# Shaping a minibinder for a bacterial haloacid dehalogenase

The binder covers a mostly helical surface of a bacterial haloacid dehalogenase. One target helix offers a strip of glycine, alanine and leucine, with a tryptophan nearby and polar and charged residues around the edges.

Target sequence: MNPPRIAGFLLDLDGTLVDTETLNLACSLHALESLGLPDAKSLCEGLVGIDWPAYRQRLFGHYGADFPLNDFGAAYLRHRASMLEDGLPLKPGVVPLLSAMRESGRPMAIATSSHRRSAHEHLALGGIDGYFDVVVTRDDVDLGKPDPALYLLAAQRVGLAPADCLAVEDSIPGVTASHAAGVPTLIVPDLTQPPEDIRRRCLAVLPDLHAVLDLLRREGVLGGAG

Starting binder, 80 residues long: QKPLTLRQVYLIFAPVLEEFNKFKKENGKKKLSKDEKDFFDFLKDILDSFEKESDDPEVKKYLRKVKKMLNEVDDDDDDD

In silico complex, binder last:
Amino acid sequence: MNPPRIAGFLLDLDGTLVDTETLNLACSLHALESLGLPDAKSLCEGLVGIDWPAYRQRLFGHYGADFPLNDFGAAYLRHRASMLEDGLPLKPGVVPLLSAMRESGRPMAIATSSHRRSAHEHLALGGIDGYFDVVVTRDDVDLGKPDPALYLLAAQRVGLAPADCLAVEDSIPGVTASHAAGVPTLIVPDLTQPPEDIRRRCLAVLPDLHAVLDLLRREGVLGGAG
Amino acid sequence: QKPLTLRQVYLIFAPVLEEFNKFKKENGKKKLSKDEKDFFDFLKDILDSFEKESDDPEVKKYLRKVKKMLNEVDDDDDDD
Repeated sequence: MNPPRIAGFLLDLDGTLVDTETLNLACSLHALESLGLPDAKSLCEGLVGIDWPAYRQRLFGHYGADFPLNDFGAAYLRHRASMLEDGLPLKPGVVPLLSAMRESGRPMAIATSSHRRSAHEHLALGGIDGYFDVVVTRDDVDLGKPDPALYLLAAQRVGLAPADCLAVEDSIPGVTASHAAGVPTLIVPDLTQPPEDIRRRCLAVLPDLHAVLDLLRREGVLGGAG
Repeated sequence: QKPLTLRQVYLIFAPVLEEFNKFKKENGKKKLSKDEKDFFDFLKDILDSFEKESDDPEVKKYLRKVKKMLNEVDDDDDDD
């Protein structure tokens, strides 16, 4: 029996375990459709992953200066609240991966840019709060991602050197943080592919968490299906 | 449309408060850019709309708290 080279797991939350972008897309679509606006589906595909000024510009650019921004925002936020009452959707492969990691007996931590209240609420809404004894949040550090502090603290709290941990991330700031902390990292891109410099900082780029689980089983880090 | 519950307003505005706190931490006492001010004004208008429709005193209290926090950046010049 080989001792594992990876002694613990440091996991990002939003975009890695919980599917916040699919939620955001559904809210944009609902809001436009509830206002009776045309082309909602095609426009919303262009709203993924952009900042507020670009988001606003696309709405006004498509619908004109009279776009009812405040009515749109209210409909968006109301629908978001309604969807979150049903639970926060998970990325594909989360439960099988977290189950296998837990069965391995290795410590598991969250390292998130979210604040403590939001992080614990997202974990609870996603039904995955029971997997993690350690949750490191924005409140625990002076600087968030891309600063390495979240990952350094997560490694410290699970009692491991950063190099003996594995991170799973979806984002450029997240990979920058884990890499700067010296944590070997797998990236599972959310909605956009990472640039080459981010890819080079990672052990691998994988399409989803099913692929992460398959890799870890193939490498002997995690046991086979139980 | 049913008025929002307290839990629903928490679900909506906890991320807003986190983003506001992140903004203050990263920018200190710098004045808002035009885009940032437009975004906060947009959020304040939505808060006003939700407050007006609510009959629940706890919902109104929370929404006023969120709006007051957002106003701290705009009102820093007036408060000295």

The binder meets this surface with its first two helices and its N-terminal loop. Every structure here is predicted, and every effect comes from a model's score for the interface rather than from a measurement. Each variant changes only the binder and is compared with the parent sequence, the best design up to that point.

## The two contact helices

What does L11F+E36Q+F42L do? Binder L11, in helix 1, rests on target L84. In helix 2, E36 has no lasting partner and F42 touches target W52, L69 and G73. The variant is about level by the score and is set aside. F11 additionally reaches target E85, E121 and L125, L42 trades target G73 for N70, and Q36 stays free, so wider contact need not bring a gain.

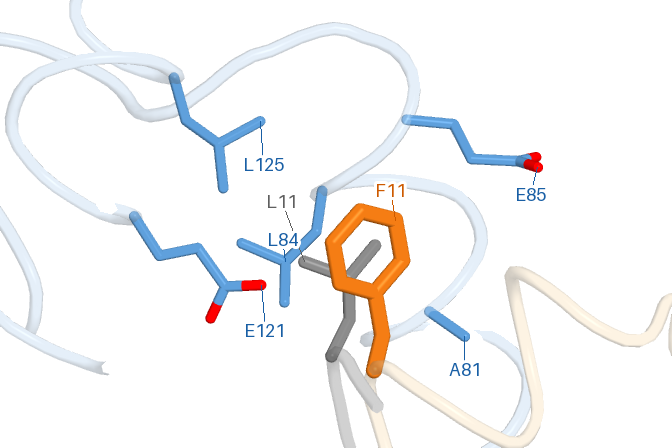
L11F near target A81, L84, E85, E121 and L125, with the old side chain gray, the new one orange and target residues blue. These views use one predicted model apiece and draw its polar contacts as dashes; the description keeps to bonds found in a majority of the models.

What about S49M, at a helix 2 serine with no regular target contact? This change is expected to help, and it enters the parent sequence. M49 lies against target N70 and A74, while binder R7 picks up target E85. The longer, nonpolar side chain probably spans a gap that serine cannot.

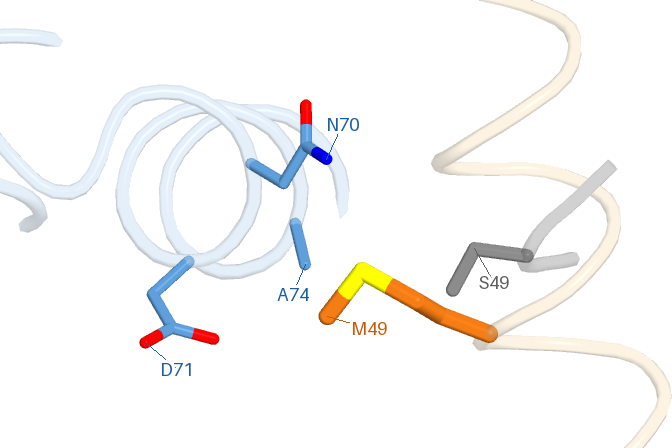
S49M beside target N70, D71 and A74.

How does R7A+L11S+F39Y fare? In helix 1, R7 touches target E85, and L11 touches target L84, E85 and L125. F39, in helix 2, leans on target W52. The variant is far inferior by the score. The binder sits differently, with A7 and S11 off the target and Y39 hydrogen bonding to target R80. Shortening the helix 1 side chains may remove an anchor, though the tyrosine could share the blame.

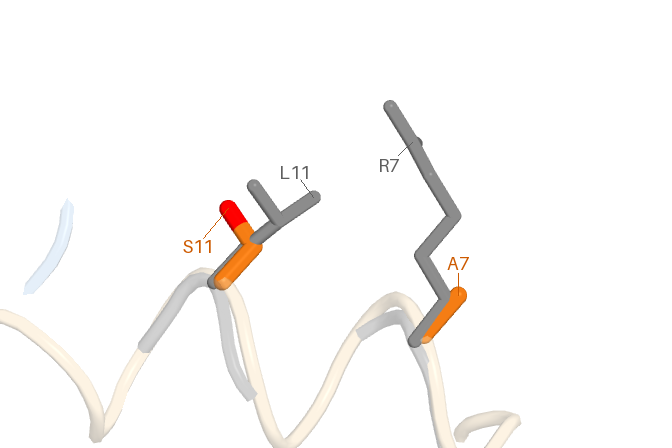
L11S and R7A, with the earlier binder laid onto the variant's pose.

## Helix 2 and the nonpolar strip

Does F39M matter, given that binder F39 sits against target W52? It is expected to make little difference, and F39 stays. Methionine also reaches W52, although binder D38 loses its bonds to target W52 and R56. An aromatic ring seems dispensable at position 39.

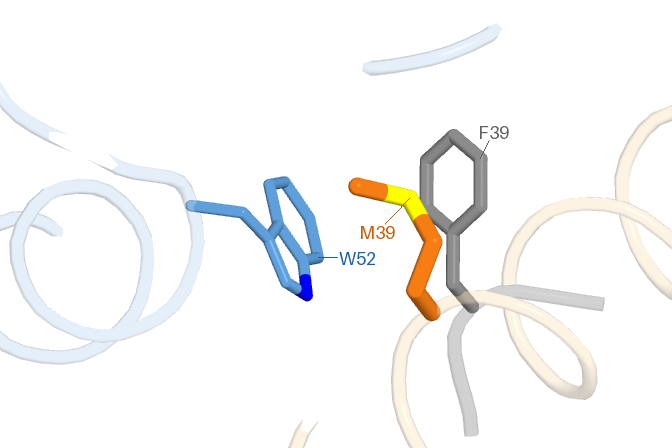
F39M next to target W52.

What follows from D45I, where the binder's aspartate touches and hydrogen bonds to target N70? The score hardly moves, so D45 remains. Isoleucine keeps the contact without the hydrogen bond, suggesting that this bond adds little.

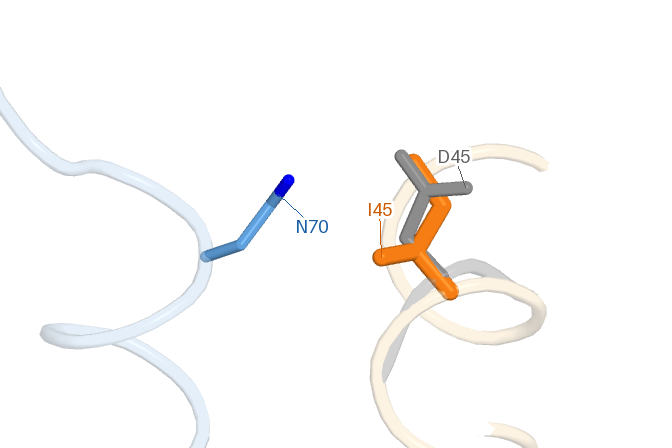
D45I next to target N70.

What is the effect of M49L+F50Y+E53Q? Binder M49 touches target N70 and A74, F50 covers target A74, L77 and R78, and E53 forms a salt bridge with that arginine. The combination is expected to hurt. L49 loses A74, Y50 gives up packing against L77 and R78 while gaining hydrogen bonds to the target backbone, and Q53 holds R78 by only a hydrogen bond. Thinner nonpolar packing and the missing charge pair are both plausible causes.

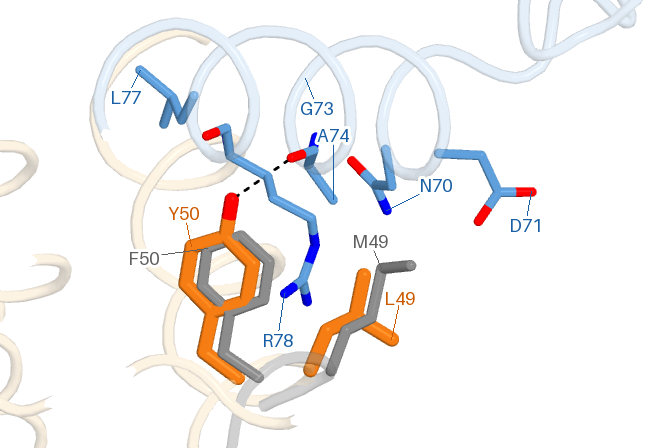
F50Y and M49L among target N70, D71, G73, A74, L77 and R78.

Where does I46R lead, when binder I46 lies over target G73 and A74? It is expected to hurt greatly. Arginine spreads onto target N70 and L77 and hydrogen bonds to N70, which binder D45 now lets go. The likely cost is a charge confined on a mostly nonpolar patch.

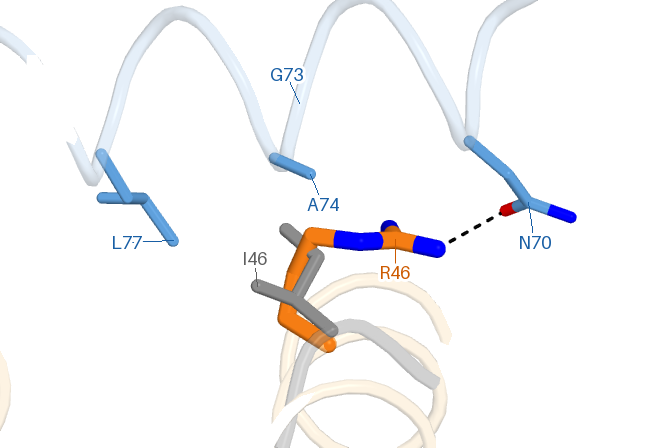
I46R facing target N70, G73, A74 and L77.

And I46M, over the same target G73 and A74? This variant roughly ties by the score, and isoleucine stays. Methionine touches the same target residues as arginine, which suggests that a longer side chain fits here if it is flexible and nonpolar.

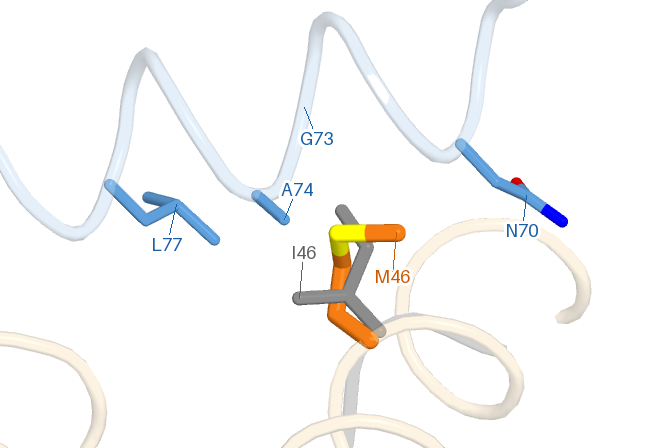
I46M facing target N70, G73, A74 and L77.

## Helix 1 near target H115

What happens with K22F? Binder K22 touches target H115 and makes a salt bridge with target D139. The variant is superior by the score and becomes the parent sequence. F22 gives up the bridge and lies against target H115 and R138, while binder E18 gains contact with H115 and a hydrogen bond to the backbone of target R116. A ring may suit the flat faces of histidine and arginine better than a positively charged lysine does.

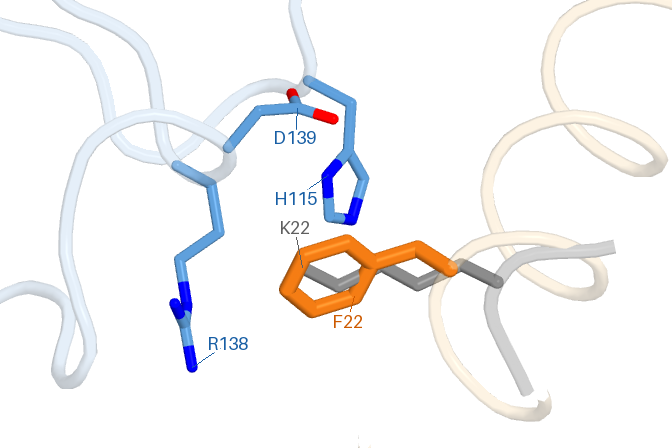
K22F with target H115, R138 and D139.

## Helix 2 around target W52 and G73

What does F42L do alone, where binder F42 touches target W52, L69 and G73? It is expected neither to help nor to hurt, and is not kept. Leucine retains W52 and L69 and swaps G73 for target N70, so a smaller nonpolar side chain appears sufficient.

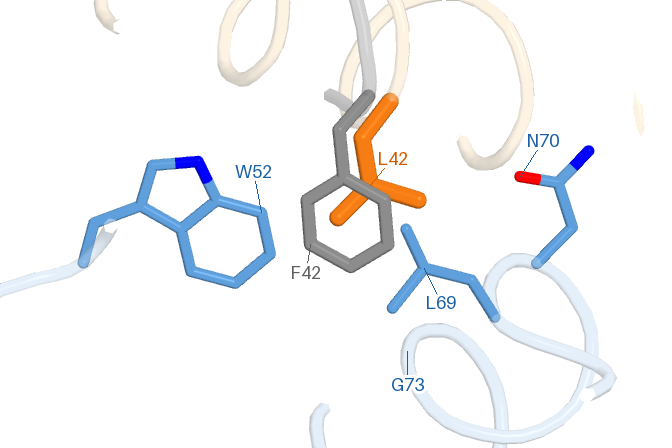
F42L among target W52, L69, N70 and G73.

How about I46Y, with binder I46 now touching target N70, G73 and A74? By the score, this is greatly inferior. Tyrosine reaches target L77 and hydrogen bonds to the backbone of target L69 and G73, but binder F42 loses G73 and binder D38 loses its polar bonds. Considered alongside arginine and methionine, it suggests that this site poorly accommodates bulky side chains with polar ends.

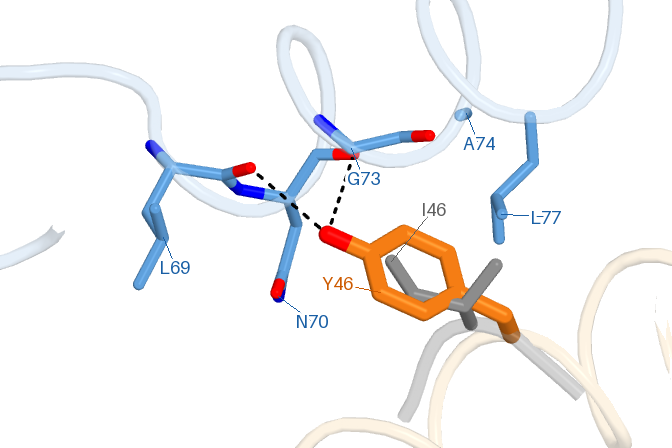
I46Y with target L69, N70, G73, A74 and L77.

What comes of D38L? Binder D38 hydrogen bonds to target W52 and pairs with the charge of target R56. The score is essentially unchanged, and D38 is retained. Leucine simply rests on W52. The polar bonds seem optional, as they also vanish at no evident cost with F39M, I46M and F42L.

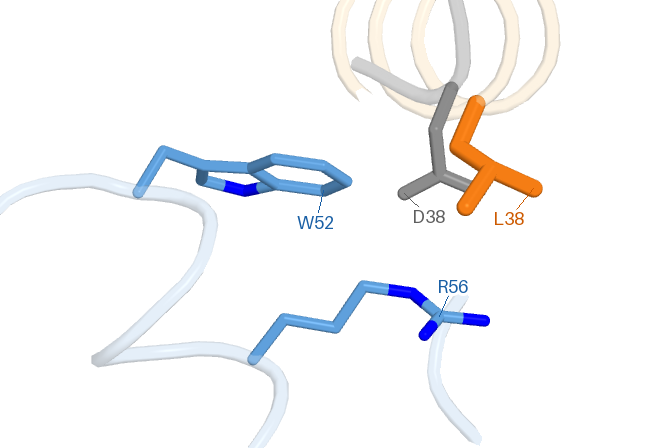
D38L beside target W52 and R56.

How does D35H+F42K+F50Q compare? Binder D35 touches target P53, F42 meets target W52, L69 and G73, and F50 covers target A74, L77 and R78. These changes are expected to hurt severely. The model cannot place the binder reliably, so new contacts cannot be read. Making both phenylalanines polar probably strips helix 2 of much of its nonpolar face, but no single change can be blamed.

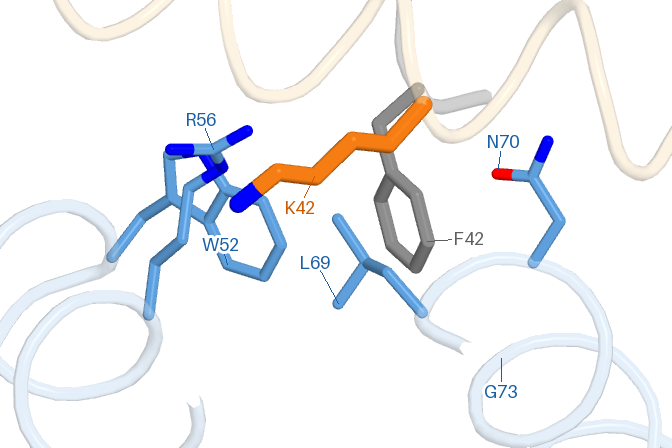
F42K laid onto the parent's pose, with target W52, R56, L69, N70 and G73.

## Around target L77 and R78

What does F13H do at a helix 1 position that only grazes target L77? The variant is far inferior by the score. H13 has no stable target partner, and binder E18 loses its hydrogen bond to target R116. The contacts hardly explain so large a drop. F13 may instead support the binder's own helix packing.

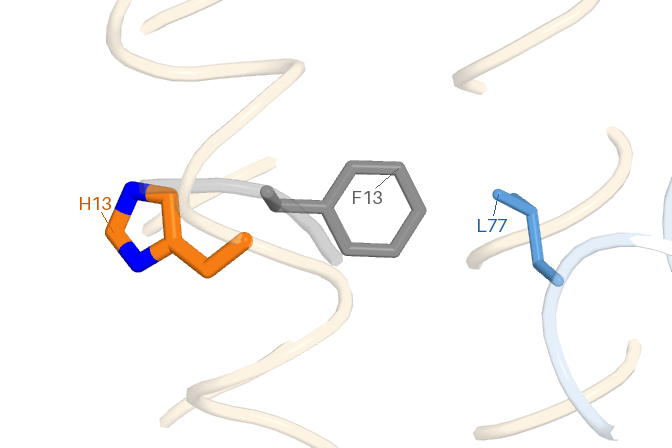
F13H near target L77.

What about Q1S+L43M+R64K? Binder Q1, in the N-terminal loop, touches target R78, while L43 in helix 2 and R64 in helix 3 lack consistent target contacts. The set is expected to help, and all three changes carry forward. S1 only brushes R78, K64 stays off the target, and M43 reaches target L77. Binder I46 also gains L77, and binder M49 regains target A74. Fuller packing along the strip is a plausible reason, although L43M is not tested alone.

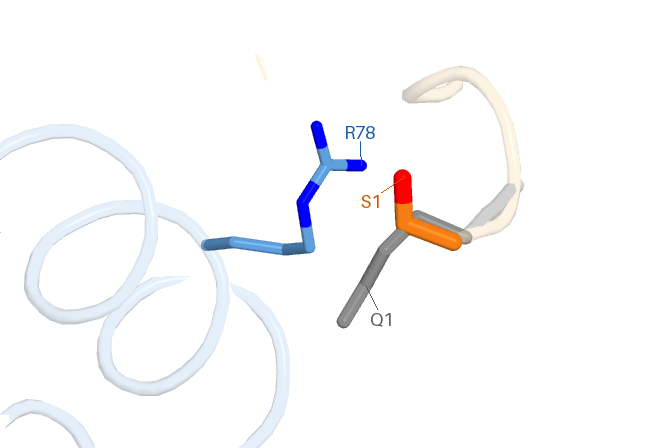
Q1S near target R78.

## The patch beside target L69

How does F42L behave in this parent sequence, where F42 still touches target W52, L69 and G73? It comes out about even by the score, so phenylalanine stays. Leucine again trades G73 for target N70, reinforcing the inference that either nonpolar residue serves.

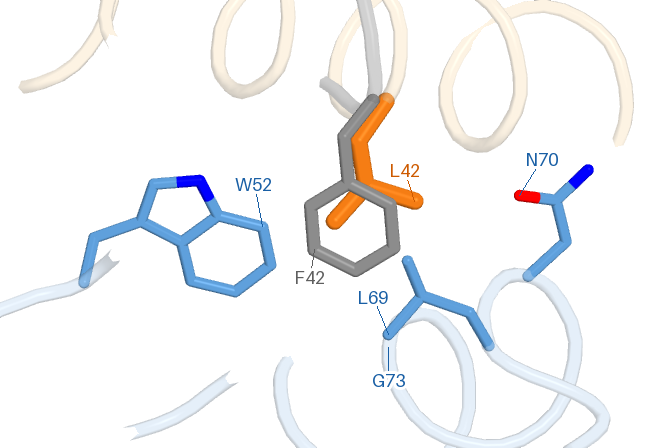
F42L with target W52, L69, N70 and G73.

## The whole interface

The best design carries Q1S+K22F+L43M+S49M+R64K. It is far superior to the start by the score, and its interface is predicted with confidence.

Final binder sequence: SKPLTLRQVYLIFAPVLEEFNFFKKENGKKKLSKDEKDFFDFMKDILDMFEKESDDPEVKKYLKKVKKMLNEVDDDDDDD

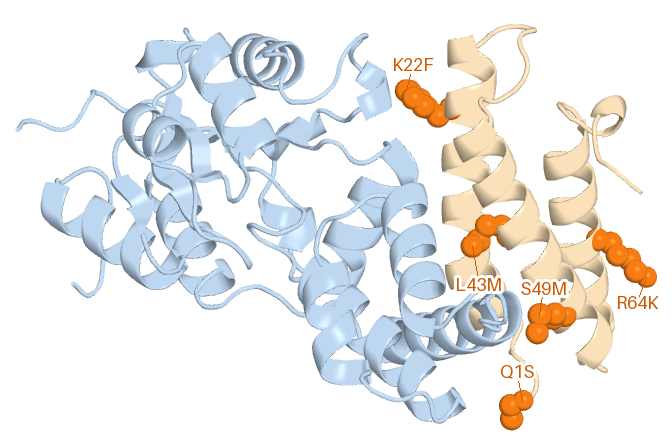
The final complex, with the target pale blue, the binder pale orange and side chains that differ from the start as orange spheres.

The predictions favor a continuous nonpolar face on binder helix 2, running from target W52 along G73, A74 and L77. That means phenylalanine or methionine at 39, phenylalanine or leucine at 42, isoleucine or methionine at 46, and methionine at 49. On helix 1, they favor phenylalanine at 22, against target H115 and R138, and keeping F13 despite its faint contact. Binder L11, M43, F50 and the E53 salt bridge also look useful, though their evidence comes only from combined changes.

The polar bonds of binder D38 and D45 appear replaceable. The predictions argue against arginine or tyrosine at 46, histidine at 13, and the combinations that shorten R7 and L11 or make F42 and F50 polar.